# Side-chain swaps in an antibody Fv modelled against TraB

The target was the conjugal transfer protein TraB from Actinomycetes.

Target sequence: MSSDLVPRPAAAAPAPADGDNRYKAVQNKLRRLGTAMDDATLELESLRRSMQANATRTENVARDIENAGLDGTFVEVTNLVSVALGGAAVQVRRLYDAAQETADLTHETTSTHSQLYGALDDIRSGRREKTPRPGFFNR

Starting Fv, numbered sequentially along each chain: VH: QVQLVQSGAEVKKPGASVKVSCKASGYLFITHLMHWVRQAPGQGLEWMGRIFPHDGDTKYAPRLQDRVTMTRDTSTSTVYMELSSLRSEDTAVYYCARLSSGPRAYWGQGTTVTVSS VL: DVVMTQSPLSLPVTLGQPASISCKSSQSLLDYEYTNYLNWFQQRPGQSPRRLIYWADERASGVPDRFSGSGSGTDFTLKISRVEAEDVGVYYCMQNLQDRLTFGQGTRLEIK

Backbone model:
Amino acid sequence: MSSDLVPRPAAAAPAPADGDNRYKAVQNKLRRLGTAMDDATLELESLRRSMQANATRTENVARDIENAGLDGTFVEVTNLVSVALGGAAVQVRRLYDAAQETADLTHETTSTHSQLYGALDDIRSGRREKTPRPGFFNR
Amino acid sequence: QVQLVQSGAEVKKPGASVKVSCKASGYLFITHLMHWVRQAPGQGLEWMGRIFPHDGDTKYAPRLQDRVTMTRDTSTSTVYMELSSLRSEDTAVYYCARLSSGPRAYWGQGTTVTVSS
Amino acid sequence: DVVMTQSPLSLPVTLGQPASISCKSSQSLLDYEYTNYLNWFQQRPGQSPRRLIYWADERASGVPDRFSGSGSGTDFTLKISRVEAEDVGVYYCMQNLQDRLTFGQGTRLEIK
């Protein structure tokens, strides 16, 4: 059929893509990874704040126990818990930093992939319409 | 690519207020703190405060806490810094900056605010 | 508030020779014994600042390996193993413990 402008049916086995299908598949995977890392960043920041707040509350409890004149063993154990929560918060912060860096790298890779291969995708997809230069066609 | 584009230069009289905008693009706006840093002519960098655009949470430098307000509009991916009761010593270049604890740092182009009679 | 103190404030250096800048904080930047929240920035004349070092000793992306950071707790050092003409500018340490930032006063590096 000379009208290769018809989109390939989803139910048919995908034709071995010209660069168009591979380009779009890579772009979609990169966008999904970027979104997942952005979501992870928000979840990890929420967790970090919660763990830091709990470390602070535990430190305050230790102070309250001391001020109430209770056994110093309770103060010591409560302070150990506070330090452990603070340490865990630091580890979560490192994961948060890593998620942010991964998101940044993914977005840069998406942009670089578009710059390198988007023009080829425009050409290979043909032009029934004036396609903008976003780096892909659908036909 | 991450970009931070700030509003244009301002000339103000003492006692007035200034509001500088910073429009972010190239990343998910709500996922990173936005800092404001100023630099008076010939001087070093002074941190003013930061906002977390996800929930609008703010922290301000103690020296400025009673005069500075930071807000954001998530629908336009824009952060605002307002400084009130301006004095001549507030003359500076004002930067917004996305400064993670990791390797990346992005700065706006700077906004010159001049306070003169 | 965390006070960051740099020395020296002016650092003339012969081209090709090493340079060293000290930064001291008024409180420990080692958060719960794991991470030092200390950064080094370079500001070339007429430019926005550029991060060189994060977490006290990690080099930021694209920063030449002649730059290195060291130290822990309250005492930190930036070293340039061989100063080049492009290294002229002002260097700032910055702490980012708990989302509040404070900068050192700056160290002006010049070729003598």

All structures and outcomes were computed predictions, and none was measured experimentally.

## The edge of CDR-H3 and the CDR1 loops

In step 1, the binder received a swap of Y to E at position 106 of VH, and the predicted outcome was no change in binding. This CDR-H3 tyrosine had only grazed target E108, and the glutamate made no lasting contact. Small shifts followed elsewhere, but the ring appeared to contribute little. The starting design remained the reference, the best design so far against which each swap was compared.

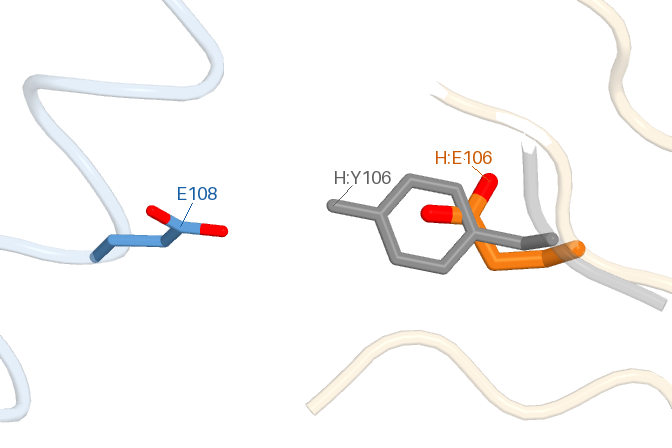
Y to E at position 106 of VH is shown near target E108, with the old side chain gray, the new one orange and the target residue blue. The close-ups each come from a single predicted structure, whose polar contacts are dashed; the description keeps to bonds found in a majority of the models.

In step 2, the swap of Y to T at position 37 of VL was predicted to be neutral for binding. The CDR-L1 tyrosine had rested against target R93, which the shorter threonine scarcely reached, while VH T31 gained contact with target T41. The ring seemed dispensable, but the swap was not kept.

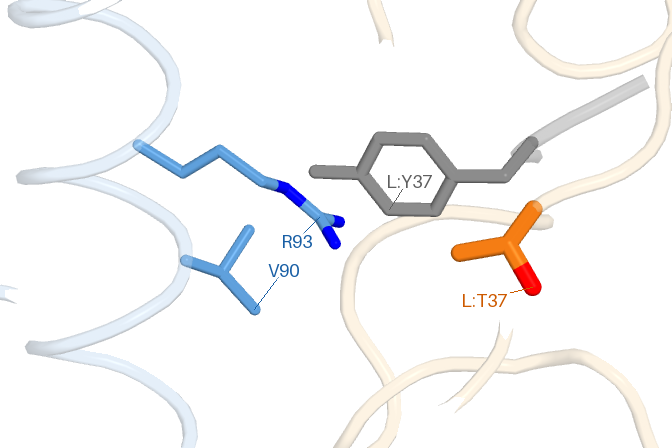
Y to T at position 37 of VL is shown with target V90 and R93.

As for step 3, L to T at position 28 of VH, the binder ended up with better predicted binding. The CDR-H1 leucine had lain against target D38, and threonine kept that contact while adding a hydrogen bond to it. A hydroxyl probably suited this acidic neighbour better than a purely nonpolar side chain did. This variant became the reference.

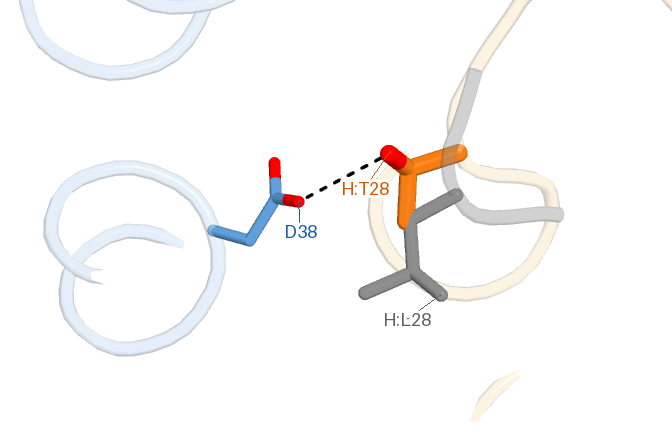
L to T at position 28 of VH is shown with target D38.

## The VL loops and the CDR-H3 salt bridges

Once N to D at position 96 of VL was introduced in step 4, the binder was predicted to be neither tighter nor weaker. Both residues formed a backbone hydrogen bond from CDR-L3 to target R93, and the added negative charge produced no salt bridge with that arginine. Other contacts shifted, including loss of the hydrogen bond between VH S101 and target D97. The reference was unchanged.

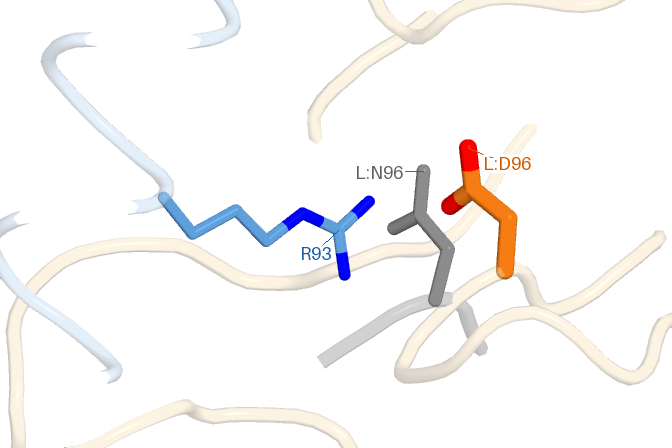
N to D at position 96 of VL is shown with target R93.

In step 5, the modelled complex suggested that L to I at position 97 of VL did not change binding relative to the reference. Isoleucine preserved the backbone hydrogen bond that leucine had made to target R93, consistent with a contact indifferent to side-chain branching. Leucine was retained.

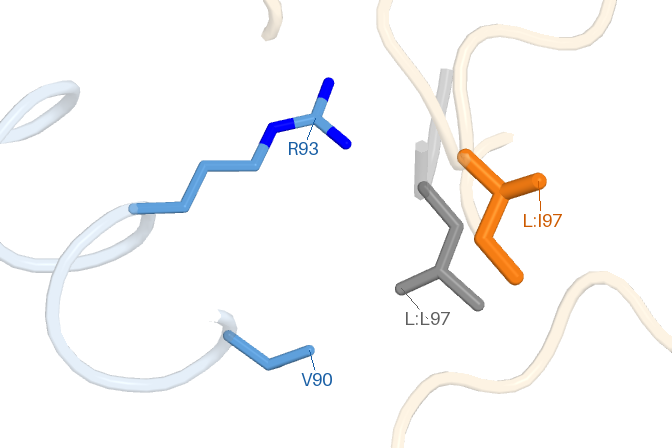
L to I at position 97 of VL is shown with target V90 and R93.

Step 6 swapped R to N at position 104 of VH, and the computed outcome was no change in binding. The CDR-H3 arginine had formed salt bridges with target E101, D104 and E108, whereas asparagine had no persistent contact. Arginine was a natural match for this acidic patch, and the contacts did not explain why its removal was tolerated. The reference kept it.

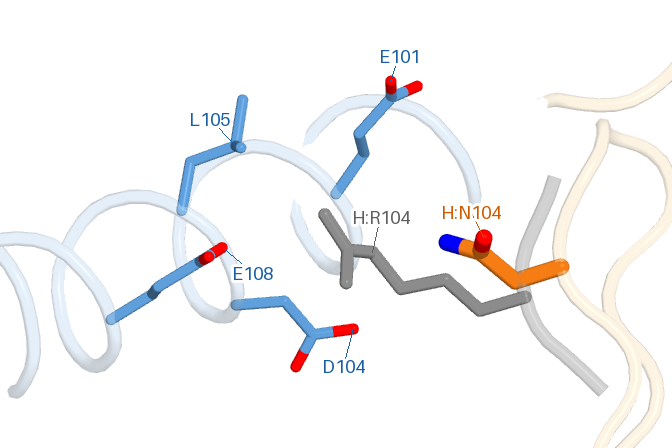
R to N at position 104 of VH is shown with target E101, D104, L105 and E108.

The step 7 swap, N to Q at position 96 of VL, was neutral for predicted binding and was set aside. The longer amide left the backbone hydrogen bond to target R93 intact. Asparagine, aspartate and glutamine thus behaved alike, suggesting that this position acted mainly through its main chain.

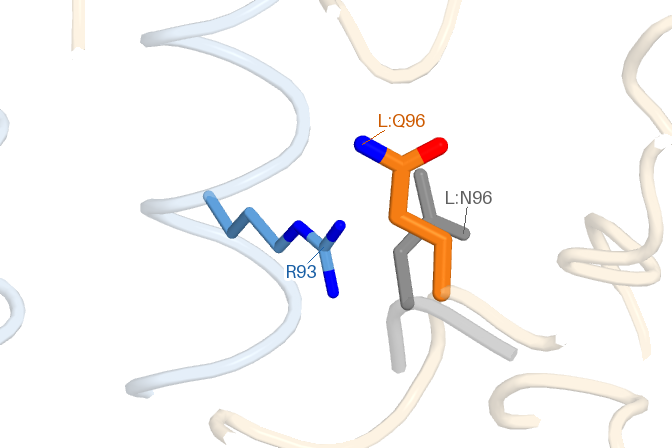
N to Q at position 96 of VL is shown with target R93.

With D to E at position 31 of VL, in step 8, the binder was expected to bind about as well as before. The CDR-L1 aspartate had touched target V90 and formed a salt bridge with target R94. Glutamate kept only the V90 contact, so the same charge on a longer side chain did not preserve the pairing, which appeared to matter little. Aspartate stayed.

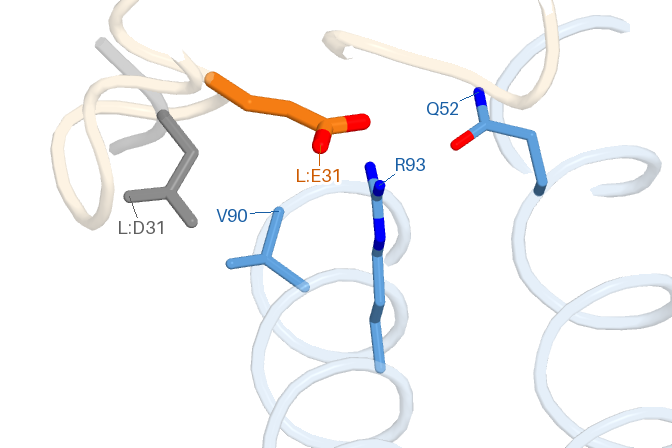
D to E at position 31 of VL is shown with target Q52, V90 and R93, with the old binder superimposed on the new pose.

Once step 9 introduced R to F at position 104 of VH, the Fv became a weaker binder in the prediction. Phenylalanine lay against target D104 and L105 and gave up the arginine's salt bridges. Their loss alone was an unlikely cause, because asparagine had also lacked them. More plausibly, a bulky nonpolar ring was poorly accommodated among carboxylates, which favor water or polar partners. The swap was discarded.

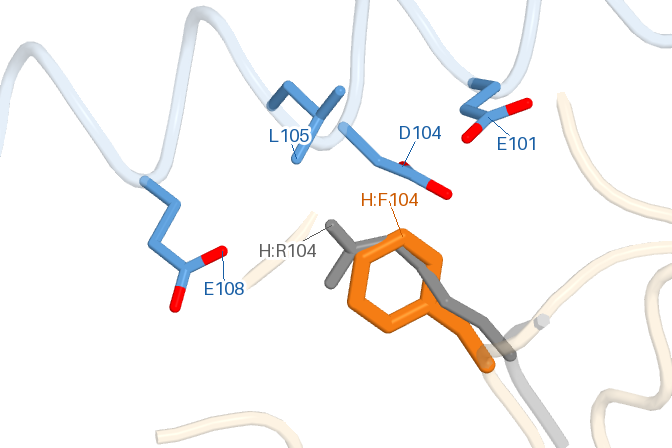
R to F at position 104 of VH is shown with target E101, D104, L105 and E108.

## VH contacts around target L42, R49 and E101

For step 10, the model indicated that H to Y at position 54 of VH left binding level with the reference. Both rings packed against target L42 from CDR-H2, and either apparently covered that hydrophobic side chain adequately. Histidine was retained.

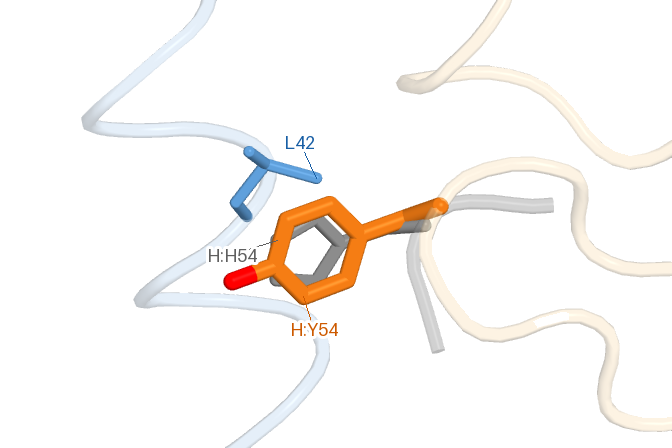
H to Y at position 54 of VH is shown with target L42.

Step 11 changed P to Y at position 103 of VH, and the result was no change in predicted binding. Tyrosine kept the proline's contact with target E101 and added a hydrogen bond to it. However, neighbouring VH R104 lost its salt bridges to target E101 and D104. The swap seemed to rearrange polar contacts without net benefit, and it was not carried forward.

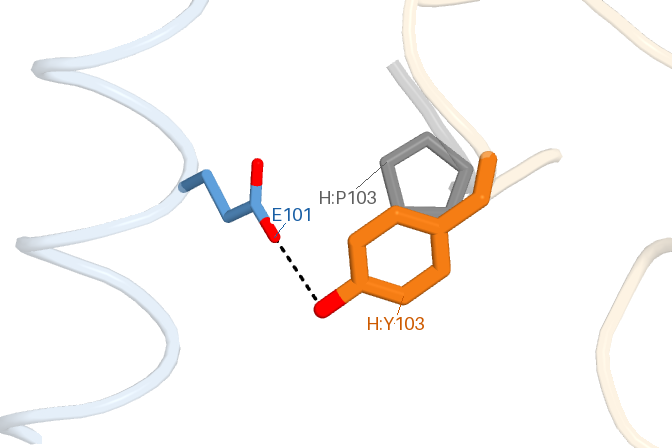
P to Y at position 103 of VH is shown with target E101.

In step 12, the swap of T to S at position 31 of VH hurt predicted binding. The CDR-H1 threonine had nestled against target D38 and L42, with backbone hydrogen bonds to target Y96 and Q100. Serine stayed against D38 and bonded to its backbone but lost the other contacts, and a new hydrogen bond from VH H32 to target Q100 did not compensate. Threonine's methyl group probably supplied packing and helped position the loop. The reference kept threonine.

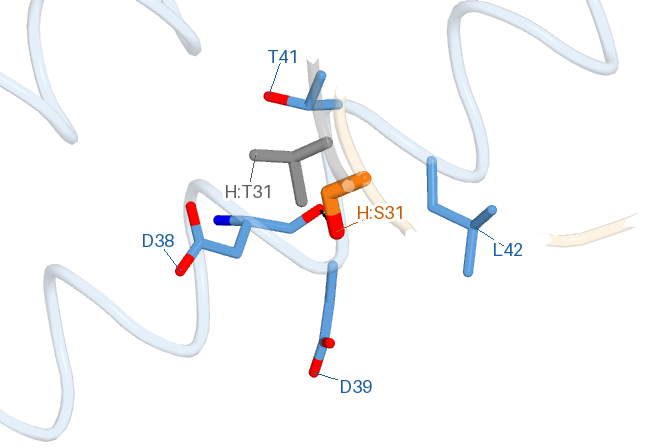
T to S at position 31 of VH is shown with target D38, D39, T41 and L42.

As for step 13, R to E at position 50 of VH, modelled binding ended up much as before. The CDR-H2 arginine had sat near the like charges of target R48 and R49. Glutamate removed that apparent repulsion but engaged neither residue steadily. Meanwhile, VH K59 approached target R48, VH D57 lost contact with target R49, and VH R104 lost its hold on target D104. These shifts may have offset any relief, and the reference stood.

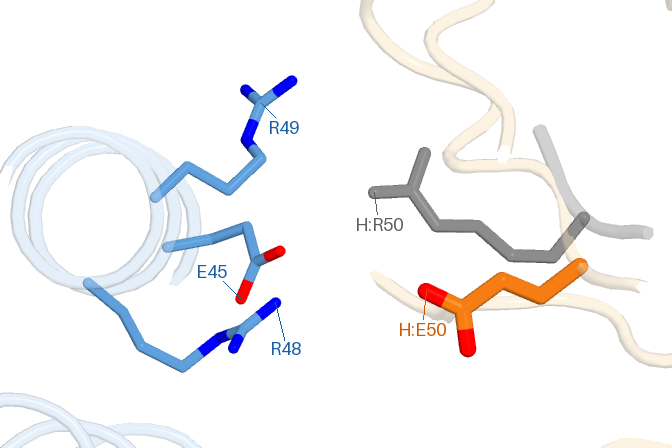
R to E at position 50 of VH is shown with target E45, R48 and R49.

## CDR-H3 and CDR-H1 against the target helices

Once S to N at position 100 of VH was introduced in step 14, the binder was predicted to bind more tightly. The CDR-H3 serine had only brushed target Q100, and asparagine was similarly marginal against target Q100 and E101. Elsewhere, VL Y32 gained contact with target V90, and VL D99 came near the like charge of target E45. These contacts offered no clear explanation for the gain. The variant, also carrying VH T28, became the reference.

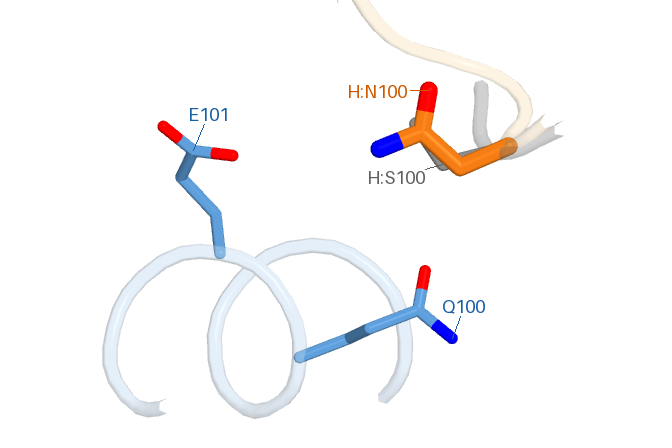
S to N at position 100 of VH is shown with target Q100 and E101.

In step 15, the modelled complex suggested that L to Y at position 33 of VH tightened binding relative to the reference. The CDR-H1 leucine had made no sustained contact. Tyrosine lay against target E45 and hydrogen bonded to both E45 and R49, while VH S101 gained a hydrogen bond to target R93 and VL D99 no longer sat close to target E45. Greater reach and a hydroxyl able to donate and accept hydrogen bonds probably suited this patch of mixed charge. The swap joined the reference.

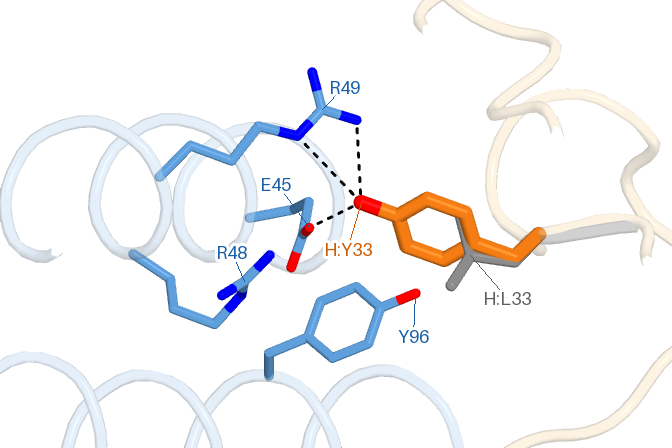
L to Y at position 33 of VH is shown with target E45, R48, R49 and Y96.

Step 16 swapped Y to T at position 106 of VH, and the predicted outcome was unchanged binding. Threonine, like glutamate earlier, lost the faint contact with target E108, supporting the inference that this position was peripheral. Tyrosine was retained.

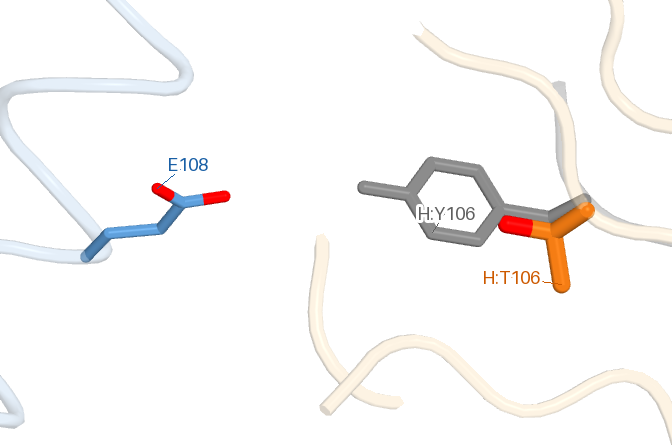
Y to T at position 106 of VH is shown with target E108.

## The whole interface

The best design was the step 15 variant, which carried T28, Y33 and N100 in VH and an unchanged VL. Its predicted binding was far better than that of the start, although the interface was modelled with only moderate confidence.

Final Fv: VH: QVQLVQSGAEVKKPGASVKVSCKASGYTFITHYMHWVRQAPGQGLEWMGRIFPHDGDTKYAPRLQDRVTMTRDTSTSTVYMELSSLRSEDTAVYYCARLNSGPRAYWGQGTTVTVSS VL: DVVMTQSPLSLPVTLGQPASISCKSSQSLLDYEYTNYLNWFQQRPGQSPRRLIYWADERASGVPDRFSGSGSGTDFTLKISRVEAEDVGVYYCMQNLQDRLTFGQGTRLEIK

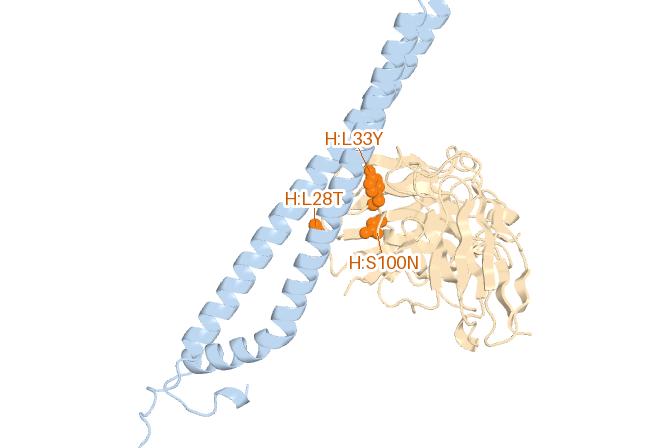
The final complex is shown with the target pale blue, the binder pale orange and the side chains that differ from the start as orange spheres.

The predictions favored hydroxyl-bearing side chains in CDR-H1 that combined packing with hydrogen bonding. VH T28 bonded to target D38 and, in the final model, H107. VH T31 fitted against target D38 and L42, and VH Y33 reached target E45 and R49. In CDR-H3, asparagine was preferred to serine at VH position 100, for reasons that remained unclear.

Around these positions, VH F52 and H54 covered target L42, with tyrosine an acceptable alternative to the histidine. VH D55 paired with target R49, and VH R98 and R104 met the acidic patch around target D104. VL Y32 lay along target V83 to V90, while VL N96 and L97 held target R93 through backbone bonds that tolerated conservative swaps.

The predictions argued against trimming VH T31 to serine or placing phenylalanine at VH position 104, where arginine and asparagine both served. They gave no reward for simply adding negative charge near the target's arginines. What they favored most clearly was a polar side chain shaped to both rest against the target helix and hydrogen bond to it.